Mutating a nanobody against a bacterial CRISPR-associated protein

The target is a bacterial CRISPR-associated protein, or possibly one domain of it. The site combines a helical stretch with a nearby strand and its flanking loops.

Target sequence: MPAPRLFLLFSHALTGEQERDARTSLGVEEILALPENLQQRWSNVPPNLATLDEHLQPVLDWLGDQARPGDYVLIQGDFGAVYRAVRFALEHGLTPLYATTARRVKETRLPDGRVESNRVFQHVRYRRYE

Starting nanobody sequence: QVQLVESGGALVQPGGSLRLSCAASGRVSSIVDVRWYRQAPGKEREWVAYIFLDDGETLYEDSVKGRFTISRDDARNTVYLQMNSLKPEDTAVYYCAAWVKGPTYYKLYWGQGTQVTVSS

Modelled complex:
């Protein structure tokens, strides 16, 4: 069986932790982002649309053309877009995922000796949509 | 778009040492990590060591920790695997692989492999 791939329906570049986790926990050897024109459609869902099917169709067509059963797809973005894409993924034998994070307090020693506390989000895992 | 050439595989005695090299060419600036895998006869290819080029962090598979060291020479676009205290169980074809980030794809590229044999 060829290694599964990870498709990105996602508005940001993966963090280093997200990329490492995909390689180690999901065992992927390829991660594919949307082509630029489709990325713009995913990232910039117009707020004035009453429905999303026509707007999203090129994205879902691309996913259906490129992905194979057993591939993963990371789906995060506009709530309506996510819902439609998760349904599409499940109907086509793909495994839809989202990335989870945990809030942490990170302390940083500044050059003057002070310690600064900041809230950061640390990647935890990929979780399946059910 | 990225080519990897391994070298340094040899026949060595148990307890010996060996250094493998992985020379990268092509679009080397797109490489984000370099890895060593190995495949023994009749077994699946297994992960051995990673080096992440952004921060230099390294990871090792449990059976090689303390014996193998992955390192890099950025001037030569080369990654090394220093293998010490070699055991017969380390006999395998060793593959270098590079994780390459493109505009729309991240992909693992493989070298052709170099044979390491540990035998008396």
């Amino acid at each position: 069986m060829p290694a599964p791939r990870l498709f990105l329906l996602f508005s940001h570049a993966l963090t280093g932790e997200q990329e490492r986790d995909a390689r180690t926990s999901l065992g992927v050897e390829e991660i594919l982002a949307l082509p630029e024109n489709l990325q713009q459609r995913w990232s910039n869902v117009p707020p004035n649309l009453a429905t999303l099917d026509e707007h999203l169709q090129p994205v879902l067509d691309w996913l259906g053309d490129q992905a194979r059963p057993g591939d993963y797809v990371l789906i995060q973005g506009d709530f309506g877009a996510v819902y439609r894409a998760v349904r599409f993924a499940l109907e086509h034998g793909l495994t839809p995922l989202y990335a989870t994070t945990a809030r942490r307090v990170k302390e940083t020693r500044l050059p003057d000796g002070r310690v600064e506390s900041n809230r950061v989000f640390q990647h935890v895992r990929y979780r399946r949509y059910e | 778009q990225v080519q990897l050439v391994e070298s340094g595989g040899a026949l060595v005695q148990p307890g010996g040492s060996l250094r493998l090299s992985c020379a990268a060419s092509g679009r080397v600036s797109s490489i984000v990590d370099v890895r060593w895998y190995r495949q023994a006869p009749g077994k699946e290819r297994e992960w051995v060591a990673y080096i992440f080029l952004d921060d230099g962090e390294t990871l090792y598979e449990d059976s090689v920790k303390g014996r193998f060291t992955i390192s890099r020479d950025d001037a030569r676009n080369t990654v090394y695997l220093q293998m010490n205290s070699l055991k017969p169980e380390d006999t395998a074809v060793y593959y270098c692989a590079a994780w390459v980030k493109g505009p729309t794809y991240y992909k693992l590229y493989w070298g052709q492999g170099t044979q390491v044999t540990v035998s008396s």

Every structure and outcome here is predicted computationally, and none has been measured. Residues are numbered sequentially along each chain, rather than by an antibody scheme.

At the start, the binder's CDR1 and CDR2 loops offer acidic side chains to Arg20 and Arg23 on the target helix, while CDR3 makes backbone hydrogen bonds with target Glu29, Ile31 and Ala33. Mutations are always in the binder, and each variant is compared with the parent sequence, the best design so far.

The first variant is Asp33→Tyr/Thr104→Met. Asp33 in CDR1 forms a salt bridge with target Arg23, and Thr104 in CDR3 shares a backbone hydrogen bond with target Ala33. Predicted affinity falls sharply, and the binder cannot be placed reliably. Losing the charge opposite Arg23 is a plausible cause, although methionine may contribute.

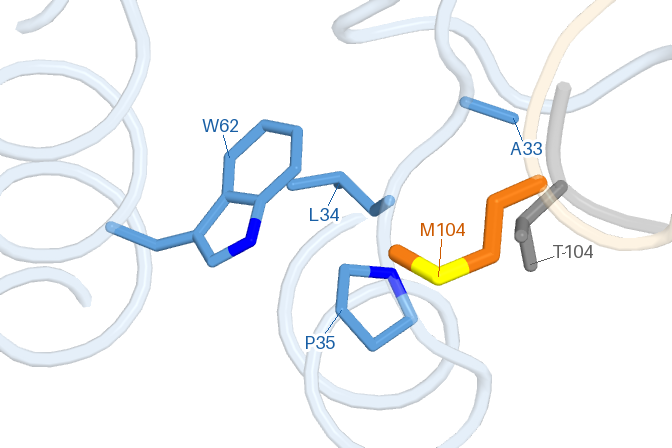
Thr104→Met, laid onto the parent's pose near target Ala33, Leu34, Pro35 and Trp62, with the old side chain gray, the new one orange and target residues blue. Only one of the repeated predictions is pictured each time, with dashes for its possible hydrogen bonds; the text follows the consensus of the predictions, so the two can differ.

Tyr106→His changes a CDR3 residue that rests against target Glu19 and Ile31 and pairs with the Ile31 backbone. Predicted affinity falls steeply, leaving no dependable model of the complex. Histidine can offer the same backbone bond, so its smaller, more polar ring probably makes a poorer cover for hydrophobic Ile31.

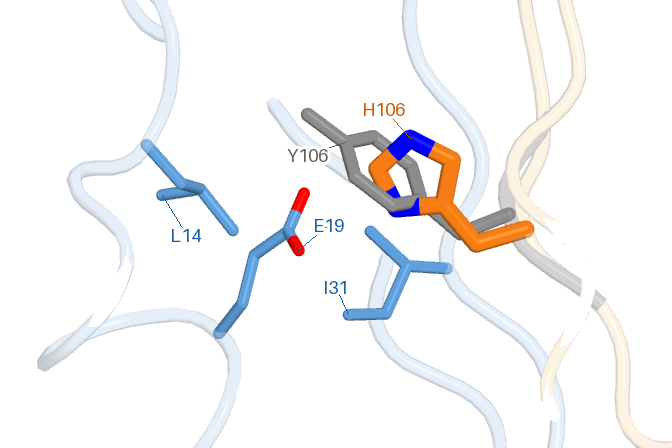
Tyr106→His beside target Leu14, Glu19 and Ile31.

In Val28→Ile/Thr104→Asn, binder Val28 has no consistent target contact, while Thr104 bonds to the backbone of target Ala33. The result is a large fall in predicted affinity and an uncertain placement. Threonine's branched side chain may favor an extended backbone better than asparagine does, but neither mutation is tested alone.

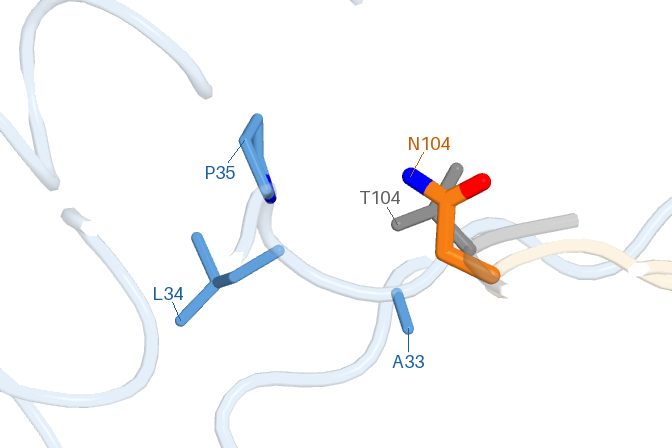
Thr104→Asn near target Ala33, Leu34 and Pro35.

Asp55→Tyr/Leu108→Ser alters both halves of the interface. Asp55 in CDR2 pairs with the charge of target Arg20, and Leu108 in CDR3 lies against target Glu29 and bonds to its backbone. Predicted affinity falls heavily, with no clear binding arrangement. The lost charge, the lost nonpolar bulk or both could be responsible.

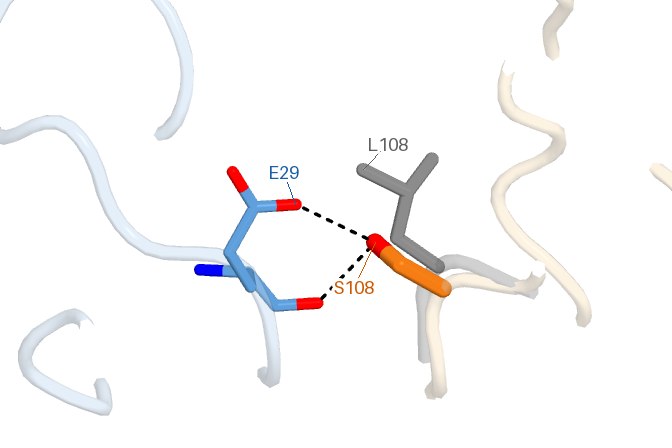
Leu108→Ser next to target Glu29.

Asp33→Glu/Tyr106→Ile replaces the acid bridging to target Arg23 and the ring covering target Glu19 and Ile31. Predicted affinity rises sharply, and this variant becomes the parent sequence. Glu33 keeps the salt bridge and also lies against Arg23, while Ile106 retains the tyrosine's contacts. Binder Arg35 gains a hydrogen bond to the Arg23 backbone, and binder Lys101 settles against Glu19 in a salt bridge. Binder Trp99 gives up its contacts with Glu19 and Ile31. Glutamate's extra carbon may improve its reach, and the more compact isoleucine may leave room for Lys101, but the gain belongs to the pair.

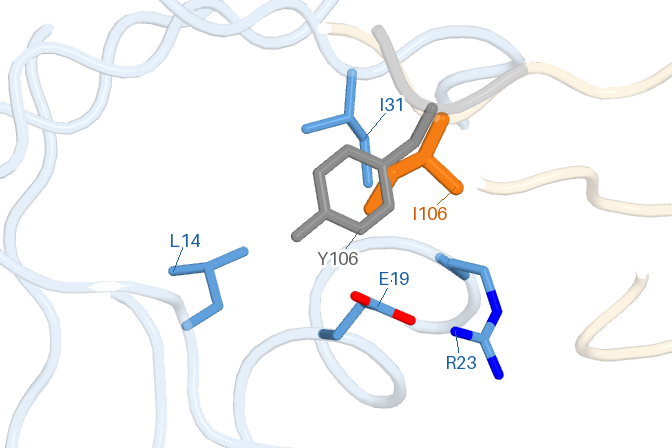
Tyr106→Ile among target Leu14, Glu19, Arg23 and Ile31.

Phe52→Ser replaces a CDR2 ring that touches target Arg20 and Thr24. Predicted affinity falls far below the parent's, and the binder's position becomes uncertain. Arginine has a hydrocarbon stem and a flat charged tip, both good partners for a ring, and serine is probably too small to cover either.

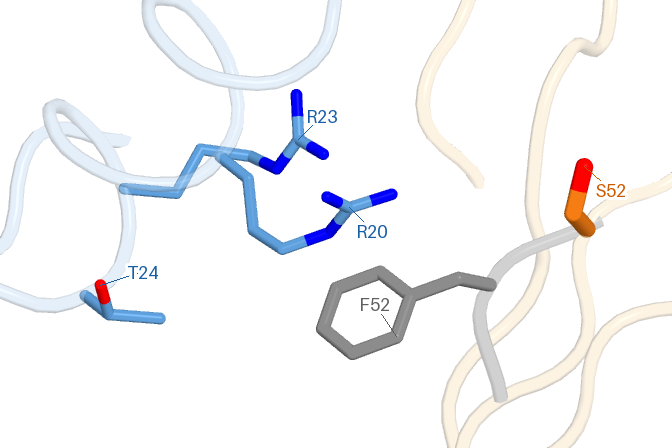
Phe52→Ser facing target Arg20, Arg23 and Thr24.

Ile106→Arg puts a positive charge where isoleucine meets target Glu19 and Ile31. There is a steep fall in predicted affinity, and no reliable complex emerges. Although arginine could in principle pair with Glu19, it likely suits Ile31 poorly and may be repelled by target Arg23 and binder Lys101.

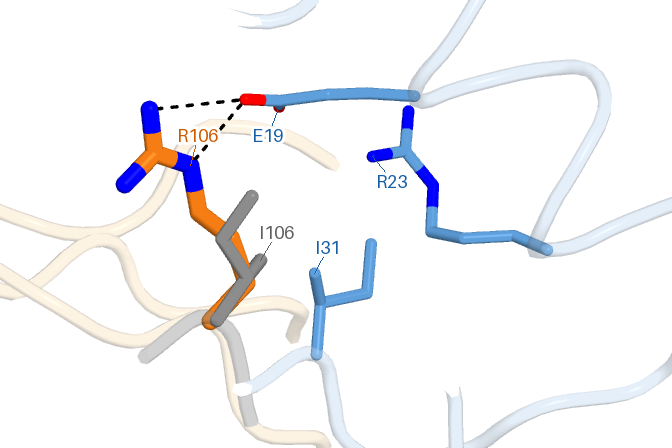
Ile106→Arg with target Glu19, Arg23 and Ile31.

Thr104→Asn/Ile106→Tyr changes the backbone partners of target Ala33 and Ile31, restoring the starting residue at 106. Predicted affinity falls sharply. Both backbone bonds survive, Tyr106 adds a hydrogen bond to target Glu19, and binder Trp99 touches Ile31 again, but binder Lys101 no longer lies against Glu19. These shifts do not readily explain so large a fall, and either mutation could contribute. An added hydrogen bond need not mean a better design.

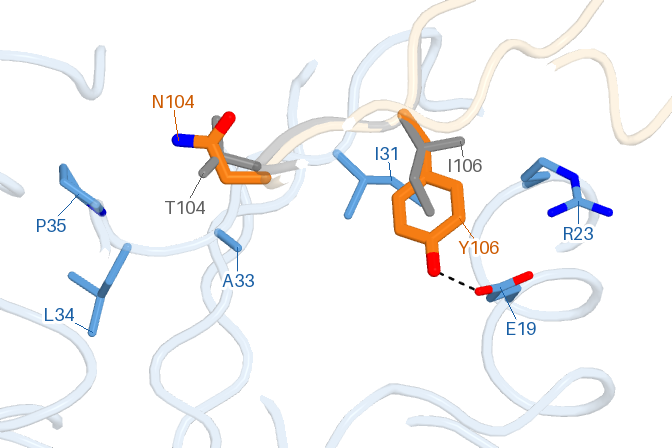
Thr104→Asn/Ile106→Tyr along target Glu19, Arg23, Ile31 and Ala33.

Glu33→Asp/Asp55→Pro changes acids that pair with target Arg23 and Arg20, respectively. Predicted affinity falls by a wide margin. Asp33 keeps its salt bridge without glutamate's additional packing, and Pro55 makes no lasting contact. Binder Asp54 also loses its bridge to Arg20, and binder Lys101 its packing against target Glu19. Proline restricts the backbone and may reshape CDR2, though the shorter acid could also matter.

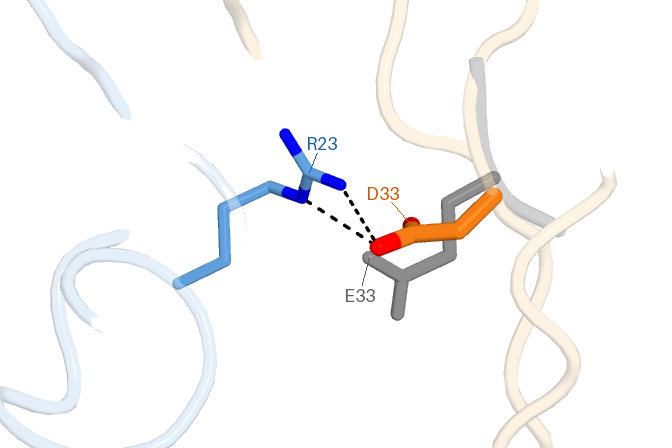
Glu33→Asp opposite target Arg23.

In Trp99→His/Thr104→Trp, the original tryptophan spans target Arg23, Val28, Glu29 and Glu30, and the threonine bonds to target Ala33. Predicted affinity falls greatly, with no settled placement. Histidine probably cannot cover the same broad patch, and a bulky ring at 104 may disturb the backbone pairing.

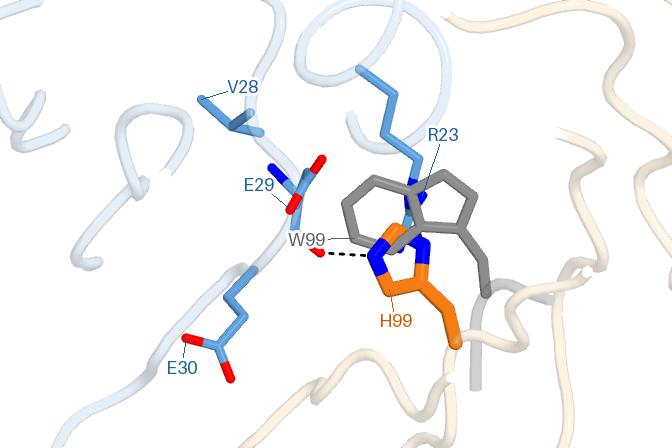
Trp99→His against target Arg23, Val28, Glu29 and Glu30.

Asp54→Ser/Thr104→Asn exchanges one of the acids around target Arg20 along with the partner of target Ala33. Predicted affinity falls steeply, and the interface cannot be modelled with confidence. Serine cannot form the salt bridge, but asparagine at 104 has accompanied other large falls, so the cause remains open.

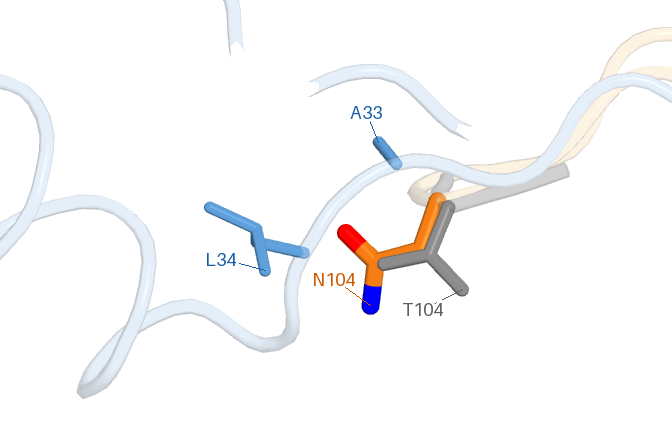
Thr104→Asn beside target Ala33 and Leu34.

Phe52→Trp/Ile106→Val enlarges the ring against target Arg20 and Thr24 and shortens the side chain against target Glu19 and Ile31. A large fall in predicted affinity follows, and the binding geometry is unresolved. Both mutations preserve hydrophobic character, which suggests that size and shape matter at one or both positions.

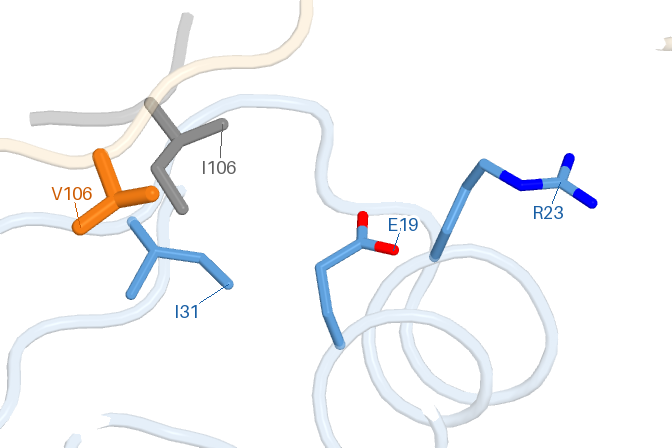
Ile106→Val near target Glu19, Arg23 and Ile31.

Glu33→Asp/Trp99→Phe trims two residues that touch target Arg23, with Trp99 also reaching target Val28, Glu29 and Glu30. Predicted affinity falls. Asp33 retains only the salt bridge, and Phe99 reaches only Arg23 and Glu29. Binder Arg35 loses its hydrogen bond to the Arg23 backbone and binder Lys101 its packing against target Glu19, while binder Tyr105 gains contacts with target Leu14, Glu19 and Leu8. Phenylalanine seems a partial substitute for tryptophan, though its effect cannot be separated from aspartate's.

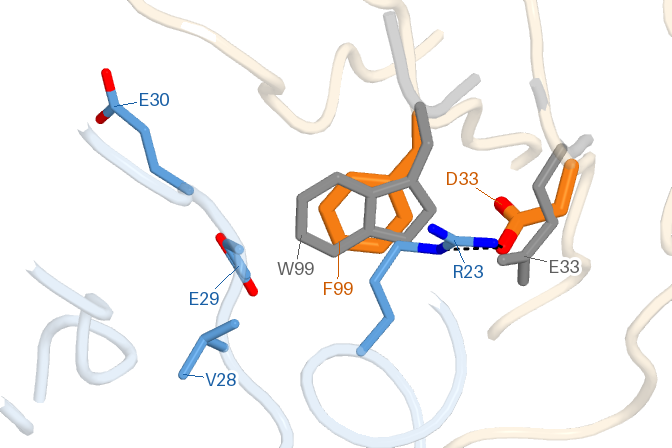
Glu33→Asp/Trp99→Phe with target Arg23, Val28, Glu29 and Glu30.

Trp99→Tyr/Leu108→Lys changes two residues that both lean on target Glu29. Predicted affinity falls sharply, and the binder finds no definite position. Lysine might seem a natural partner for glutamate, but this patch may depend more on nonpolar contact, which both mutations could reduce.

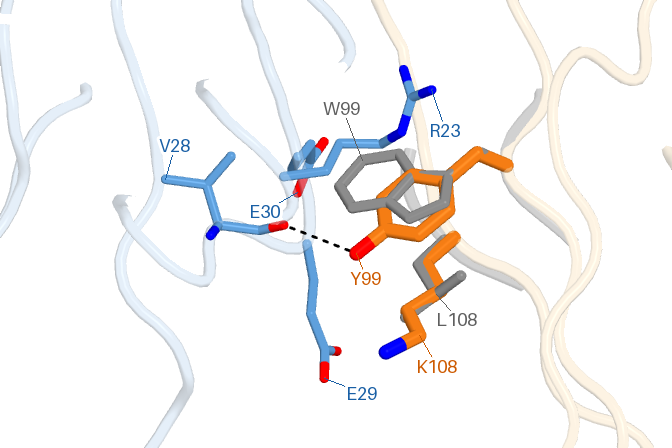
Trp99→Tyr/Leu108→Lys around target Arg23, Val28, Glu29 and Glu30.

Asp54→Trp/Ile106→His introduces rings in place of an acid paired with target Arg20 and the residue covering target Glu19 and Ile31. Predicted affinity falls heavily, without a trustworthy structure. Histidine alone was already unfavorable at 106 in the starting design, and removing the acid may add to the cost.

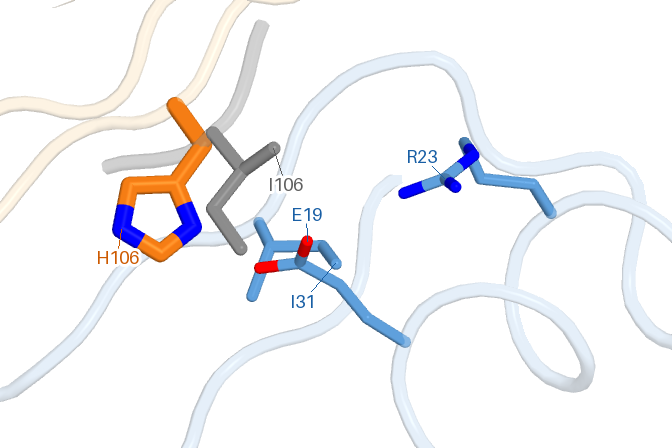
Ile106→His facing target Glu19, Arg23 and Ile31.

In Glu33→Gln/Trp99→Lys, both original residues contact target Arg23. The fall in predicted affinity is large, and the new contacts cannot be assigned. Together the mutations remove a negative charge and a broad ring and add a positive charge, probably making poor surroundings for that arginine.

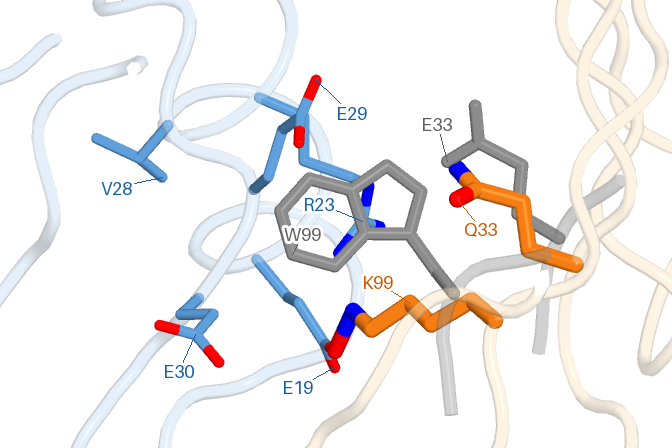
Glu33→Gln/Trp99→Lys among target Glu19, Arg23, Val28, Glu29 and Glu30.

Val28→Thr/Val32→Ile changes two CDR1 residues: Val28 has no regular target contact, and Val32 only grazes target Arg23. Predicted affinity rises, and both mutations enter the parent sequence. Ile32 now rests against Arg23, while Thr28 still has no steady partner. Isoleucine's extra carbon plausibly fills a small gap, although an indirect contribution from threonine cannot be excluded.

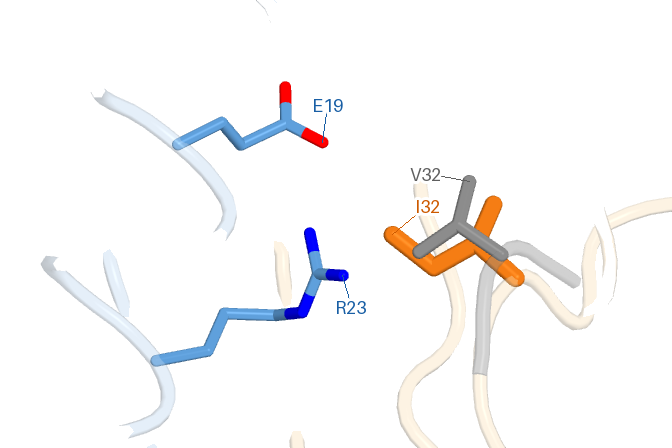
Val32→Ile near target Glu19 and Arg23.

Tyr105→Arg replaces a CDR3 ring that, in the parent sequence, only brushes target Ile31 and Leu32. Predicted affinity rises, and the mutation is kept. Arg105 lies along target Glu30 and forms a salt bridge with it. The gain likely comes from trading a loosely engaged ring for a long, positive side chain that can reach an acid on the strand.

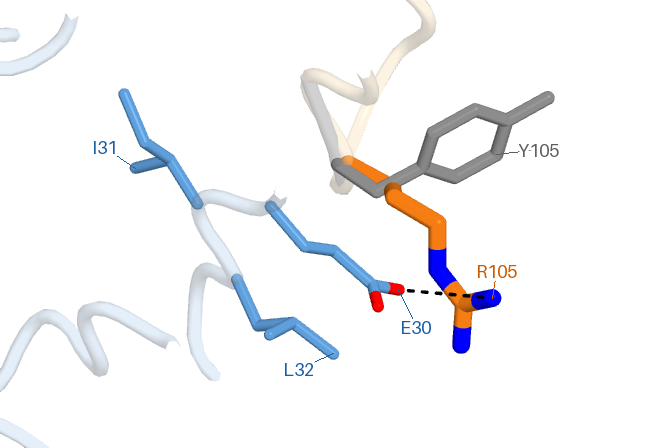
Tyr105→Arg alongside target Glu30, Ile31 and Leu32.

The best design overall carries Val28→Thr/Val32→Ile/Asp33→Glu/Tyr105→Arg/Tyr106→Ile. Its predicted affinity is far above that of the starting nanobody, and its interface is modelled with confidence.

Final sequence: QVQLVESGGALVQPGGSLRLSCAASGRTSSIIEVRWYRQAPGKEREWVAYIFLDDGETLYEDSVKGRFTISRDDARNTVYLQMNSLKPEDTAVYYCAAWVKGPTRIKLYWGQGTQVTVSS

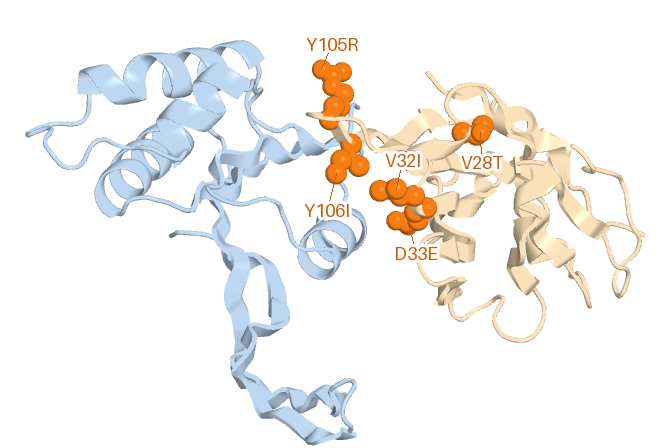
The whole final complex, with the target pale blue, the binder pale orange and side chains that differ from the start as orange spheres.

The predictions favor a binder that meets the target's helical arginines with both negative charge and close packing. Target Arg20 takes binder Asp54, Asp55 and Glu57 together with the ring of Phe52. Target Arg23 takes binder Glu33, Ile32 and a hydrogen bond from Arg35 to its backbone, while the broad ring of binder Trp99 links it to the neighboring loop and strand.

Along that strand, the favored design pairs the backbones of binder Thr104, Ile106 and Leu108 with target Ala33, Ile31 and Glu29, keeping hydrophobic side chains at 106 and 108. Positive charge suits binder positions 101 and 105, opposite target Glu19 and Glu30.

The clearest things to avoid, according to the predictions, are serine at binder position 52 and histidine or arginine at 106, each tested alone. Removing the acids at 33, 54 or 55, or replacing Trp99, Thr104 or Leu108, also looks unfavorable, though that evidence comes only from paired mutations.